A tyrosine on the helical surface of a corrinoid adenosyltransferase, from a bacterium of the candidate phyla, was the landmark of the site studied here. Its ring lay near a pair of valines, in a patch bordered by acidic and basic side chains. The binder was an antibody Fv. All structures and binding effects described here were calculated, and only experiments could confirm them.

Target sequence: MFKVYTKQGDNGFTLLPKISKKISKSDLVFEVLGTFDELGVCLGFLHTARLNDVKKVSIEVQKDLLSLGSLIISQGKISDATRKNWEKRVKELEEVIDYFQAKTDSIQSFILPGGCRESAFLHLSRVTCRRLERLVVRYIKKKKDMVFVVKYLNRLSDLLFVMARYVNKKLGFKDLIWENKA

Starting Fv: VH: QVQLVQSGAEVKKPGASVKVSCKASGYNFTSYNISWVRQAPGQGIEWMGWISPSFYLTNYAQKVQGRVTMTTDRSTSTAYMDLRSLRSDDTAVYYCARLPFFGGDSEDEEEYEDVWGQGTTVTVSS VL: DVVMTQSPLSLPVTLGQPASISCRSSQSLVHSDGDMALNWFQQRPGQSPRRLIYKASNRSSGVPDRFSGSGSGTDFTLKISRVEAEDVGFYYCMQGLSLTSTFGGGTKVEIK

Co-folded model of the target and the binder:
Amino acid sequence: MFKVYTKQGDNGFTLLPKISKKISKSDLVFEVLGTFDELGVCLGFLHTARLNDVKKVSIEVQKDLLSLGSLIISQGKISDATRKNWEKRVKELEEVIDYFQAKTDSIQSFILPGGCRESAFLHLSRVTCRRLERLVVRYIKKKKDMVFVVKYLNRLSDLLFVMARYVNKKLGFKDLIWENKA
Amino acid sequence: QVQLVQSGAEVKKPGASVKVSCKASGYNFTSYNISWVRQAPGQGIEWMGWISPSFYLTNYAQKVQGRVTMTTDRSTSTAYMDLRSLRSDDTAVYYCARLPFFGGDSEDEEEYEDVWGQGTTVTVSS
Amino acid sequence: DVVMTQSPLSLPVTLGQPASISCRSSQSLVHSDGDMALNWFQQRPGQSPRRLIYKASNRSSGVPDRFSGSGSGTDFTLKISRVEAEDVGFYYCMQGLSLTSTFGGGTKVEIK
């Protein structure tokens, strides 16, 4: 039995889901879980995306984020089968990145995040994902069996970038180019 | 025990449509892309496209773009290829195959194990 | 699209002798990670194709060691060190860069 909110949080301790032991309320684990949740919410804006492939990918990523969030707080060892499945999932993300990359124009300048609504939400998701990656790196420290979570988030931020460029192109919005003037 | 079993042969007239099914068993259907190829009589293999059951993405060969729709049904572990506006030069044996998603790389040899359906002969004649 | 050109189109061989099949692509097949996105397939008479070689040089599981692949960039070779009777059939190279797969025109290997 566990509680998310209890008066025990007033002492700087609270109960984790699936764990009966008290942990600090300011513990990094709550920042990690909260940021997983925040990223999922950001991707939720894409459920009404005007491009079906963007909507479908976003939903499957949300499912992945729920699974990764649950996995990262588990106290047991990660089985070899689970690790291999997620390493395969990281490779699948790379293939999805290539899918969207090939449907965008080559660009060699910095862009200003924005454009259509979908692109703006994808960029918001991208920077949230980058923050989550940093938190997860701190949380797992040197745990070798969880490195795939960092790999996933790293690839996800790249995917969100290319998807943001893709939606602008497909919906007729230009990426705003920033050029460093001499 | 990994298998892809395709639907039976079809005879169609020009202008009709054909929908070939490809039922997968013995593995996690959503973990691998399904590719479709065809082989006209006496000809080599022509790639038609692929579908990702995992992300619901499709990519079609330019020659059939606009006439082909590939779908999956996760609940039955079945992939479908629907080819419309048939012409006599669509006469071929159509194969589904479990192939690695192209453009990535894997350190695991299992990513490169392919499985092929038995083929479905589609004949388009007036 | 990437064009894959095989040669020869027909390759009669004597049992026990080596065979060599060439494949050339119109574009470099070097993937961003440095690996070659080139595969070789065998299709025996009346059968579905099967993969022999992936990443230009790696044998698939269960493929005899008499089959070997080599090459890089745009030029690739499949070799059979000693042809056996069961090696009769068609051989195809296939490029596997991200969006499309294209097959070479095929090479018929037959015993003369």

Heavy- and light-chain residues carry the prefixes H: and L:, and target residues have none. Numbering is sequential along each chain and follows no antibody scheme.

In the starting model, the landmark tyrosine, Tyr99, touched H:Trp50, H:Leu57 and L:Leu99. CDR-H2 covered the neighbouring valines, Val57 and Val96, while CDR-H1 and CDR-H3 met at Lys88. From the framework, H:Arg74 formed a salt bridge with Glu60, although it also lay near the like charge of Lys63. Each design was made from the current lead, initially this Fv, and compared with it.

## Design 1: H:Tyr56Ala

The substitution H:Tyr56Ala was predicted to weaken binding greatly. In CDR-H2, the tyrosine had rested against Lys56 of the target, and the alanine variant could not be placed reliably. An aromatic ring offers a broad face to the hydrocarbon stem of a lysine, and a methyl group probably supplied too little of that surface. The tyrosine was retained.

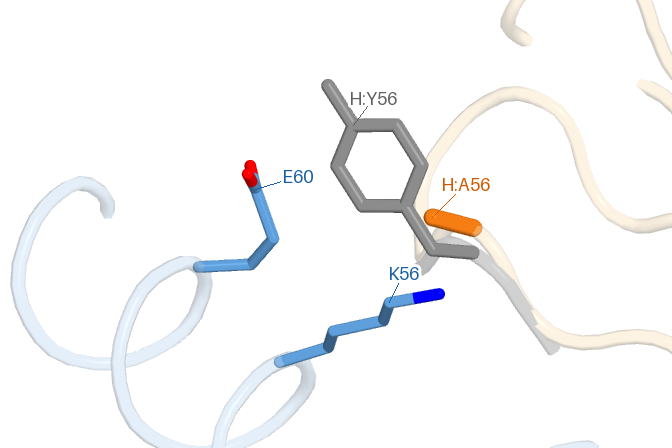
H:Tyr56Ala beside Lys56 and Glu60, with the old side chain in gray, the new one in orange and target residues in blue. Throughout, dashed lines are the polar contacts of just the one model drawn; the text follows the consensus of the predictions, so the two can differ.

## Design 2: H:Leu57Asn

With H:Leu57Asn, the Fv ranked far worse and was set aside. This CDR-H2 leucine had been nestled among Asp53, Val57, Val96 and Tyr99. No dependable binding geometry emerged for the variant. Asparagine is close to leucine in size, but its amide needs hydrogen-bond partners, which these largely nonpolar surroundings were unlikely to provide.

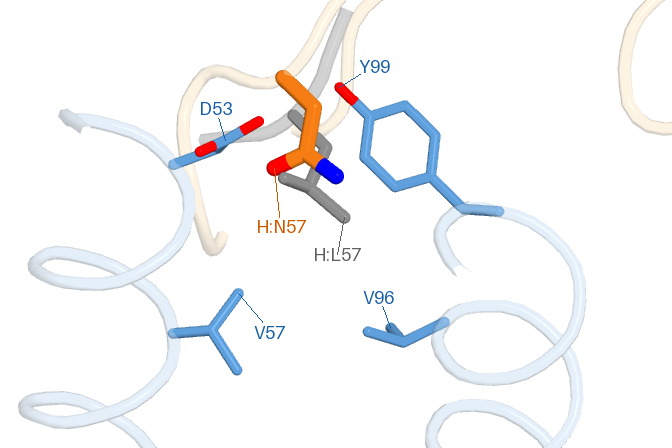
H:Leu57Asn, laid onto the earlier design's pose, with Asp53, Val57, Val96 and Tyr99.

## Design 3: H:Leu57Met

At the same position, H:Leu57Met underperformed by a wide margin in silico. Methionine preserved the nonpolar character of the leucine that had met the valines and Tyr99, yet its complex was also too uncertain to interpret. Hydrophobicity alone therefore seemed insufficient. Leucine's compact, branched shape may have fitted where a longer, more flexible chain did not, and it stayed in the lead.

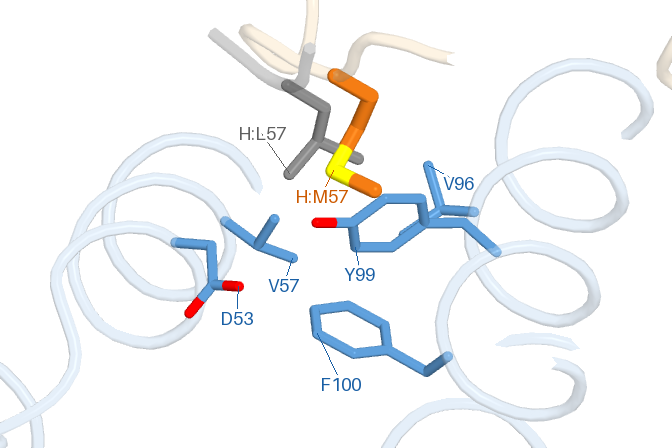
H:Leu57Met among Asp53, Val57, Val96, Tyr99 and Phe100.

## Design 4: H:Leu57's light-chain neighbour on the target, L:Leu99Glu

Predicted binding was weaker after L:Leu99Glu in CDR-L3, and the substitution was dropped. The leucine had lain against Tyr99 and Ala102, whereas the variant's placement remained in doubt. A carboxylate is costly to remove from water, and neither an aromatic ring nor a methyl group would be expected to repay that cost.

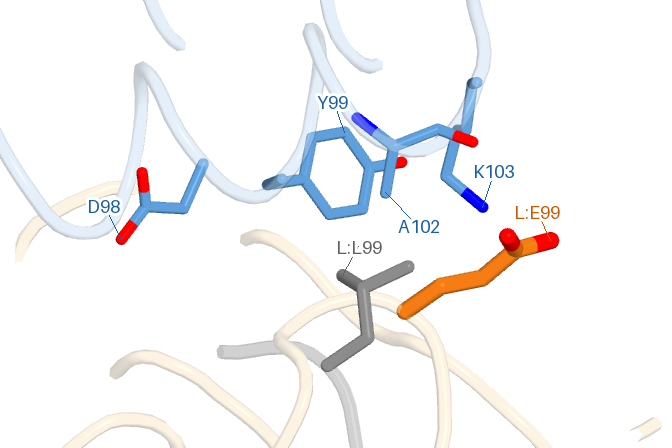
L:Leu99Glu near Asp98, Tyr99, Ala102 and Lys103.

## Design 5: H:Phe55Trp

Predicted binding was stronger after H:Phe55Trp in CDR-H2, and this design became the current lead. Phenylalanine had contacted Val57, Glu60, Arg89, Glu92 and Val96. Tryptophan kept those neighbours, reached Val61 and Leu93, and formed a hydrogen bond to Glu92.

The indole suited a hollow with nonpolar lining and charged edges, since it combines a large ring surface with an NH donor. Both properties plausibly contributed, although this substitution could not separate them.

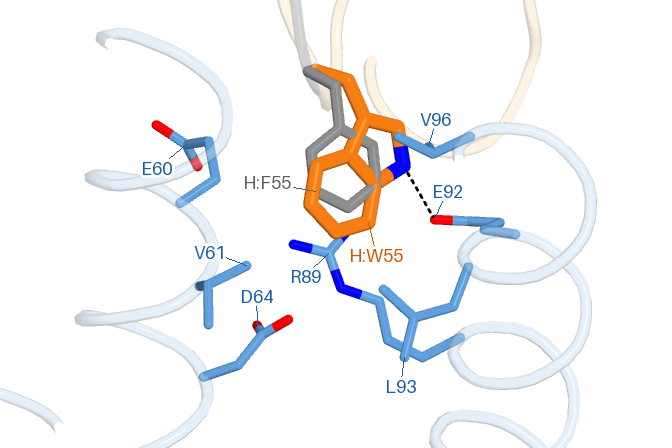
H:Phe55Trp surrounded by Glu60, Val61, Asp64, Arg89, Glu92, Leu93 and Val96.

## Design 6: H:Asn33Gln

Lengthening a CDR-H1 amide through H:Asn33Gln gave a design that ranked worse. Asparagine had only grazed Glu95, and glutamine did the same, so the extra methylene brought no new interaction. The target contacts did not explain the decline. Asparagine was kept.

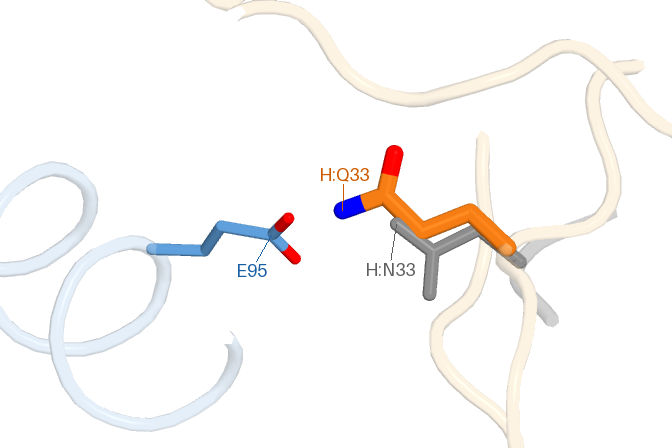
H:Asn33Gln next to Glu95.

## Design 7: H:Trp55Leu

H:Trp55Leu sharply reduced predicted binding. Tryptophan had spanned the hollow from Val57 to Leu93 and bonded to Glu92; with leucine, no trustworthy complex was obtained. Leucine is smaller, is not flat and has no side-chain donor. Taken with the phenylalanine result, this suggested that the position needed a broad aromatic surface, and tryptophan remained.

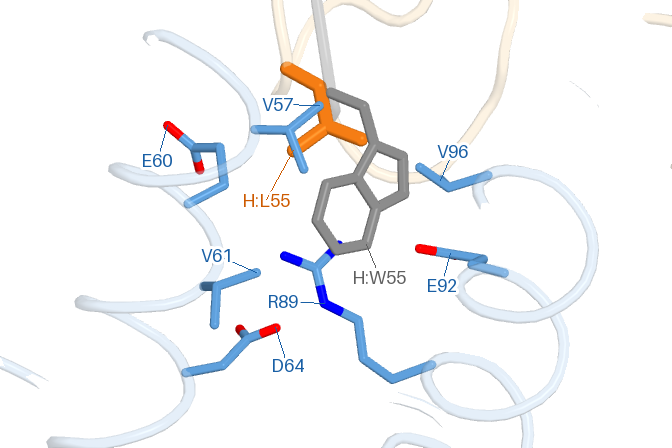
H:Trp55Leu, superimposed on the earlier design's pose, with Val57, Glu60, Val61, Arg89, Glu92 and Val96.

## Design 8: H:Glu111Tyr

In CDR-H3, H:Glu111Tyr left predicted binding essentially unchanged. The glutamate had formed a salt bridge with Lys88 in the starting model but made only marginal contact with it in the current lead. Tyrosine settled against the same lysine. Exchanging a loose charge interaction for ring contact appeared to be an even trade, and the substitution was not adopted.

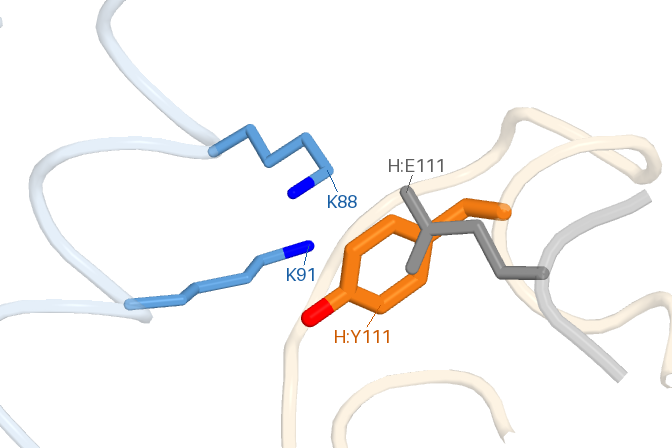
H:Glu111Tyr with Lys88 and Lys91.

## Design 9: H:Ser54Phe

The Fv carrying H:Ser54Phe ranked far worse than the current lead and was discarded. Serine, next to the tryptophan in CDR-H2, had been hydrogen-bonded to Arg89. The variant yielded no convincing binding mode. Phenylalanine removed the hydroxyl and added considerable bulk, and crowding at this close approach of loop and helix was a likely cause of the decline.

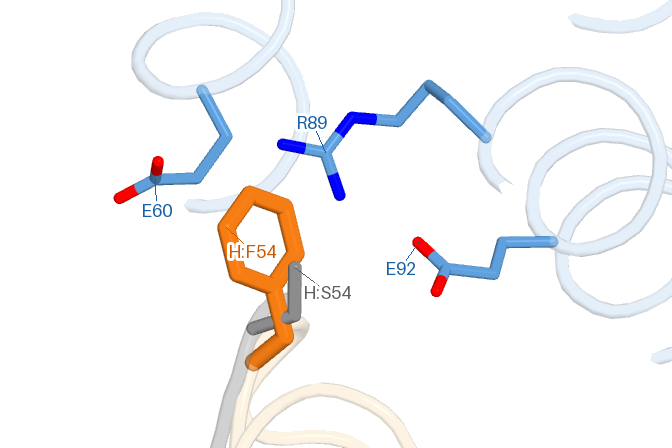
H:Ser54Phe near Glu60, Arg89 and Glu92.

## Design 10: H:Ser31Lys

H:Ser31Lys, in CDR-H1, ranked about level with the current lead. Serine had used its backbone to form a hydrogen bond with Lys88. The new lysine lay against that residue, but the bond was no longer seen. Added contact may have been offset by this loss or by the proximity of like charges. Serine stayed in place.

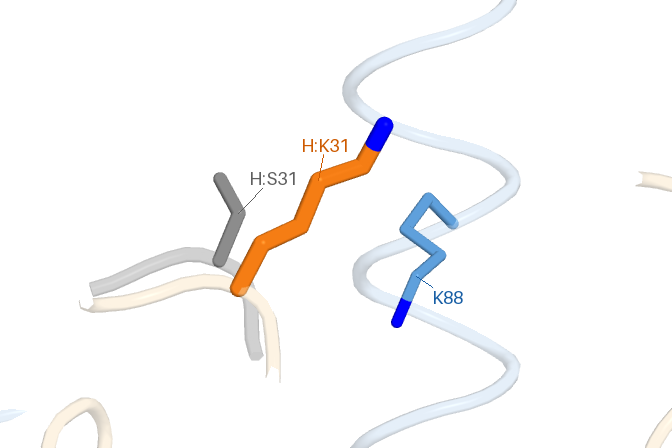
H:Ser31Lys alongside Lys88.

## Design 11: H:Ser54Gly

Removing a side chain with H:Ser54Gly was predicted to strengthen binding, and the design took over as the current lead. Serine's hydrogen bond to Arg89 disappeared, and glycine merely brushed Glu60 and Arg89, so direct contacts did not account for the gain.

Glycine takes up little room and permits backbone angles that other residues disfavor, which may have eased the fit of the loop. The order of glycine, serine and phenylalanine suggested that small size mattered more here than the hydrogen bond.

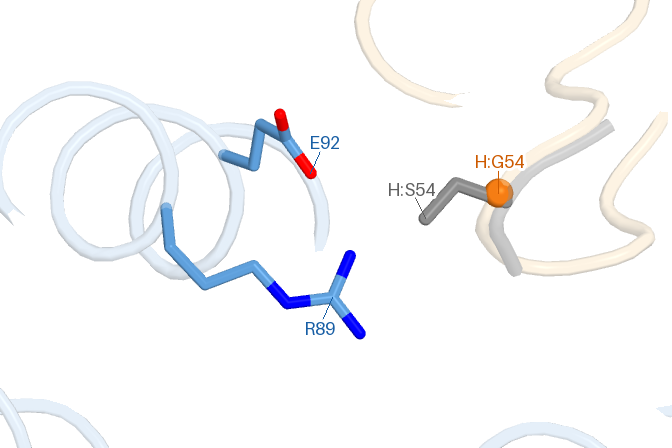
H:Ser54Gly beside Arg89 and Glu92.

## Design 12: H:Tyr56Asn

The design with H:Tyr56Asn underperformed in silico and was not carried forward. Like tyrosine, asparagine lay against Lys56, so the contact survived in kind. Its small amide, however, presumably covered the lysine less well than a ring did. That reading agreed with the earlier result for alanine, which was smaller still.

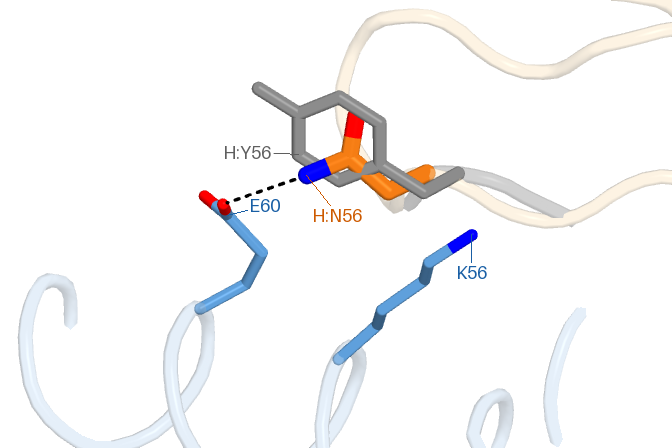
H:Tyr56Asn with Lys56 and Glu60.

## Design 13: H:Phe101Leu

Predicted binding was much the same after H:Phe101Leu in CDR-H3. Phenylalanine had leaned on Glu95, while leucine made no consistent contact with the target. Losing a ring contact with a charged surface residue apparently cost little, in contrast to the changes in CDR-H2. With no gain on offer, phenylalanine was retained.

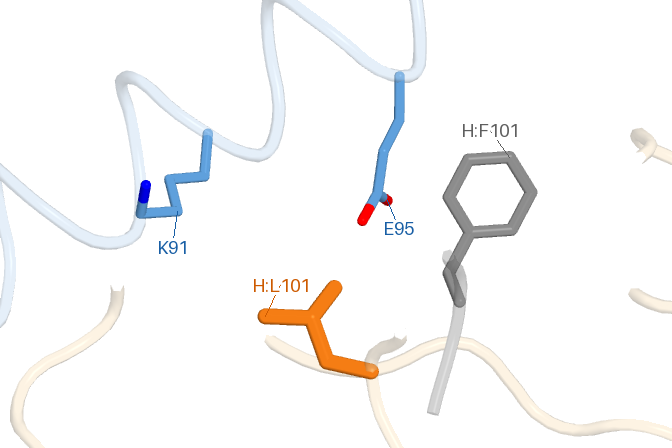
H:Phe101Leu near Lys91 and Glu95.

## Design 14: H:Ser31Gln

With H:Ser31Gln, the Fv outperformed the current lead in silico and replaced it. Glutamine preserved the backbone hydrogen bond that serine had made to Lys88, added contact along that lysine and formed a new hydrogen bond to Asn85.

A long, neutral side chain ending in an amide could reach Asn85 without bringing another positive charge to Lys88. Because lysine at this position had also lain against Lys88 without benefit, the hydrogen bonding and neutrality of glutamine were the likelier sources of the improvement.

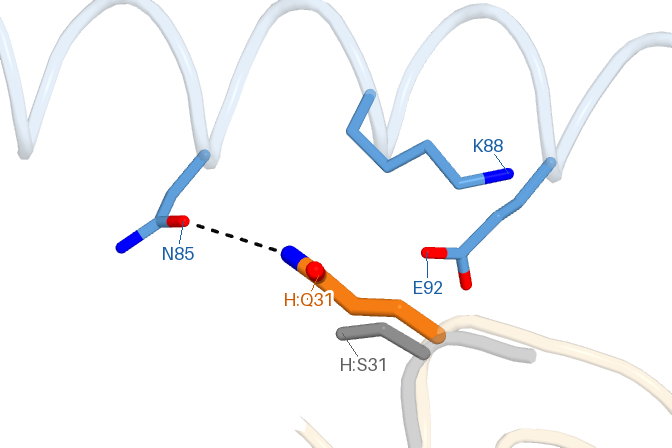
H:Ser31Gln with Asn85, Lys88 and Glu92.

## Design 15: H:Phe101Leu

Introduced into the lead that now carried H:Gln31, H:Phe101Leu made no appreciable difference to predicted binding. The contact with Glu95 was again lost, and leucine found no stable partner. This time H:Asp105, further along CDR-H3, gained a salt bridge with Lys91. It may have compensated, although the earlier design had held level without that gain. The lead kept its phenylalanine.

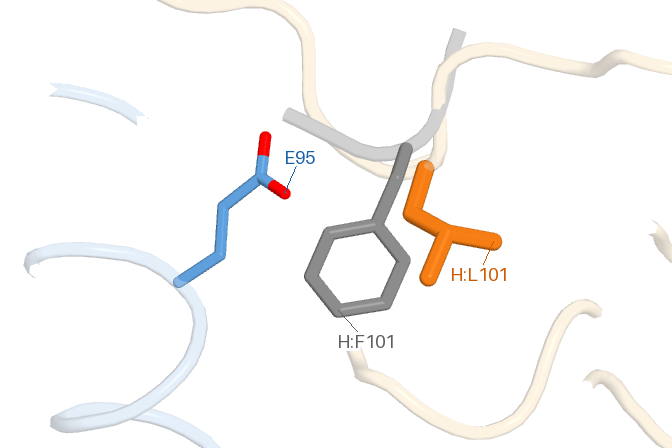
H:Phe101Leu opposite Glu95.

## Design 16: H:Asn59Asp

H:Asn59Asp, in CDR-H2, ranked neither better nor worse and was left out. Asparagine had scarcely reached Lys103, whereas aspartate formed a salt bridge with it. Meanwhile, L:Leu99 lost its contact with Ala102. The changes may have cancelled, and ion pairs exposed to water often contribute little in any case.

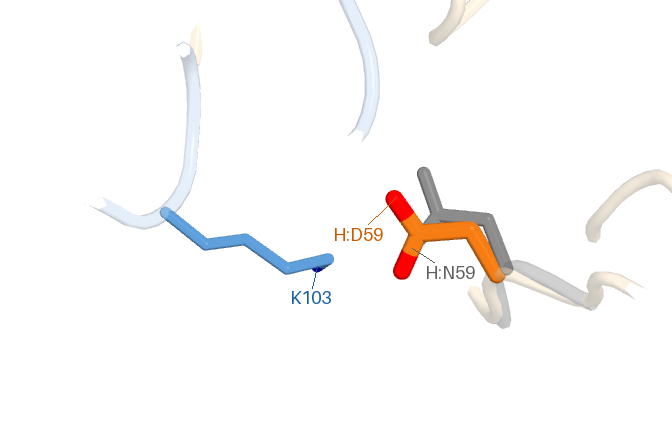
H:Asn59Asp facing Lys103.

## The final design and the preferences of the site

The best Fv overall was design 14, which combined H:Phe55Trp, H:Ser54Gly and H:Ser31Gln. It ranked far better than the starting Fv, and its interface was modelled with confidence.

Final Fv: VH: QVQLVQSGAEVKKPGASVKVSCKASGYNFTQYNISWVRQAPGQGIEWMGWISPGWYLTNYAQKVQGRVTMTTDRSTSTAYMDLRSLRSDDTAVYYCARLPFFGGDSEDEEEYEDVWGQGTTVTVSS VL: DVVMTQSPLSLPVTLGQPASISCRSSQSLVHSDGDMALNWFQQRPGQSPRRLIYKASNRSSGVPDRFSGSGSGTDFTLKISRVEAEDVGFYYCMQGLSLTSTFGGGTKVEIK

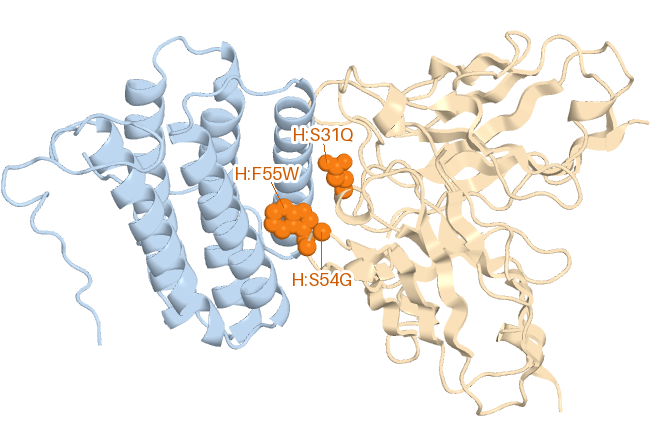
The final complex, with the target in pale blue, the binder in pale orange and side chains that differ from the start as orange spheres.

The predictions favored an interface built on a closely fitted CDR-H2. They preferred tryptophan at H:55, lying against Val57, Leu93 and Val96 and bonding to Glu92, with glycine beside it at H:54. They also favored a tyrosine ring at H:56 against Lys56, and leucine specifically at H:57, between the valines and Tyr99. On the light chain, nonpolar L:Leu99 suited Tyr99 and Ala102 better than an acid did.

At the polar edge, the preferred residue at H:31 was glutamine, whose neutral side chain reached Asn85 while its backbone held Lys88. H:Trp50, H:Tyr32 and H:Arg74 kept their contacts with Tyr99, Lys88 and Glu60, respectively, but were never varied, so their importance remained untested. H:59, H:101 and H:111 tolerated the substitutions tried without benefiting from them.

The calculations argued against bulk at H:54, smaller side chains at H:55 or H:56, a polar or unbranched replacement at H:57, negative charge at L:99 and a longer amide at H:33. A new salt bridge at the margin did not improve predicted binding. What the predictions rewarded was a close match of shape over the nonpolar patch, supported by well-placed hydrogen bonds around it.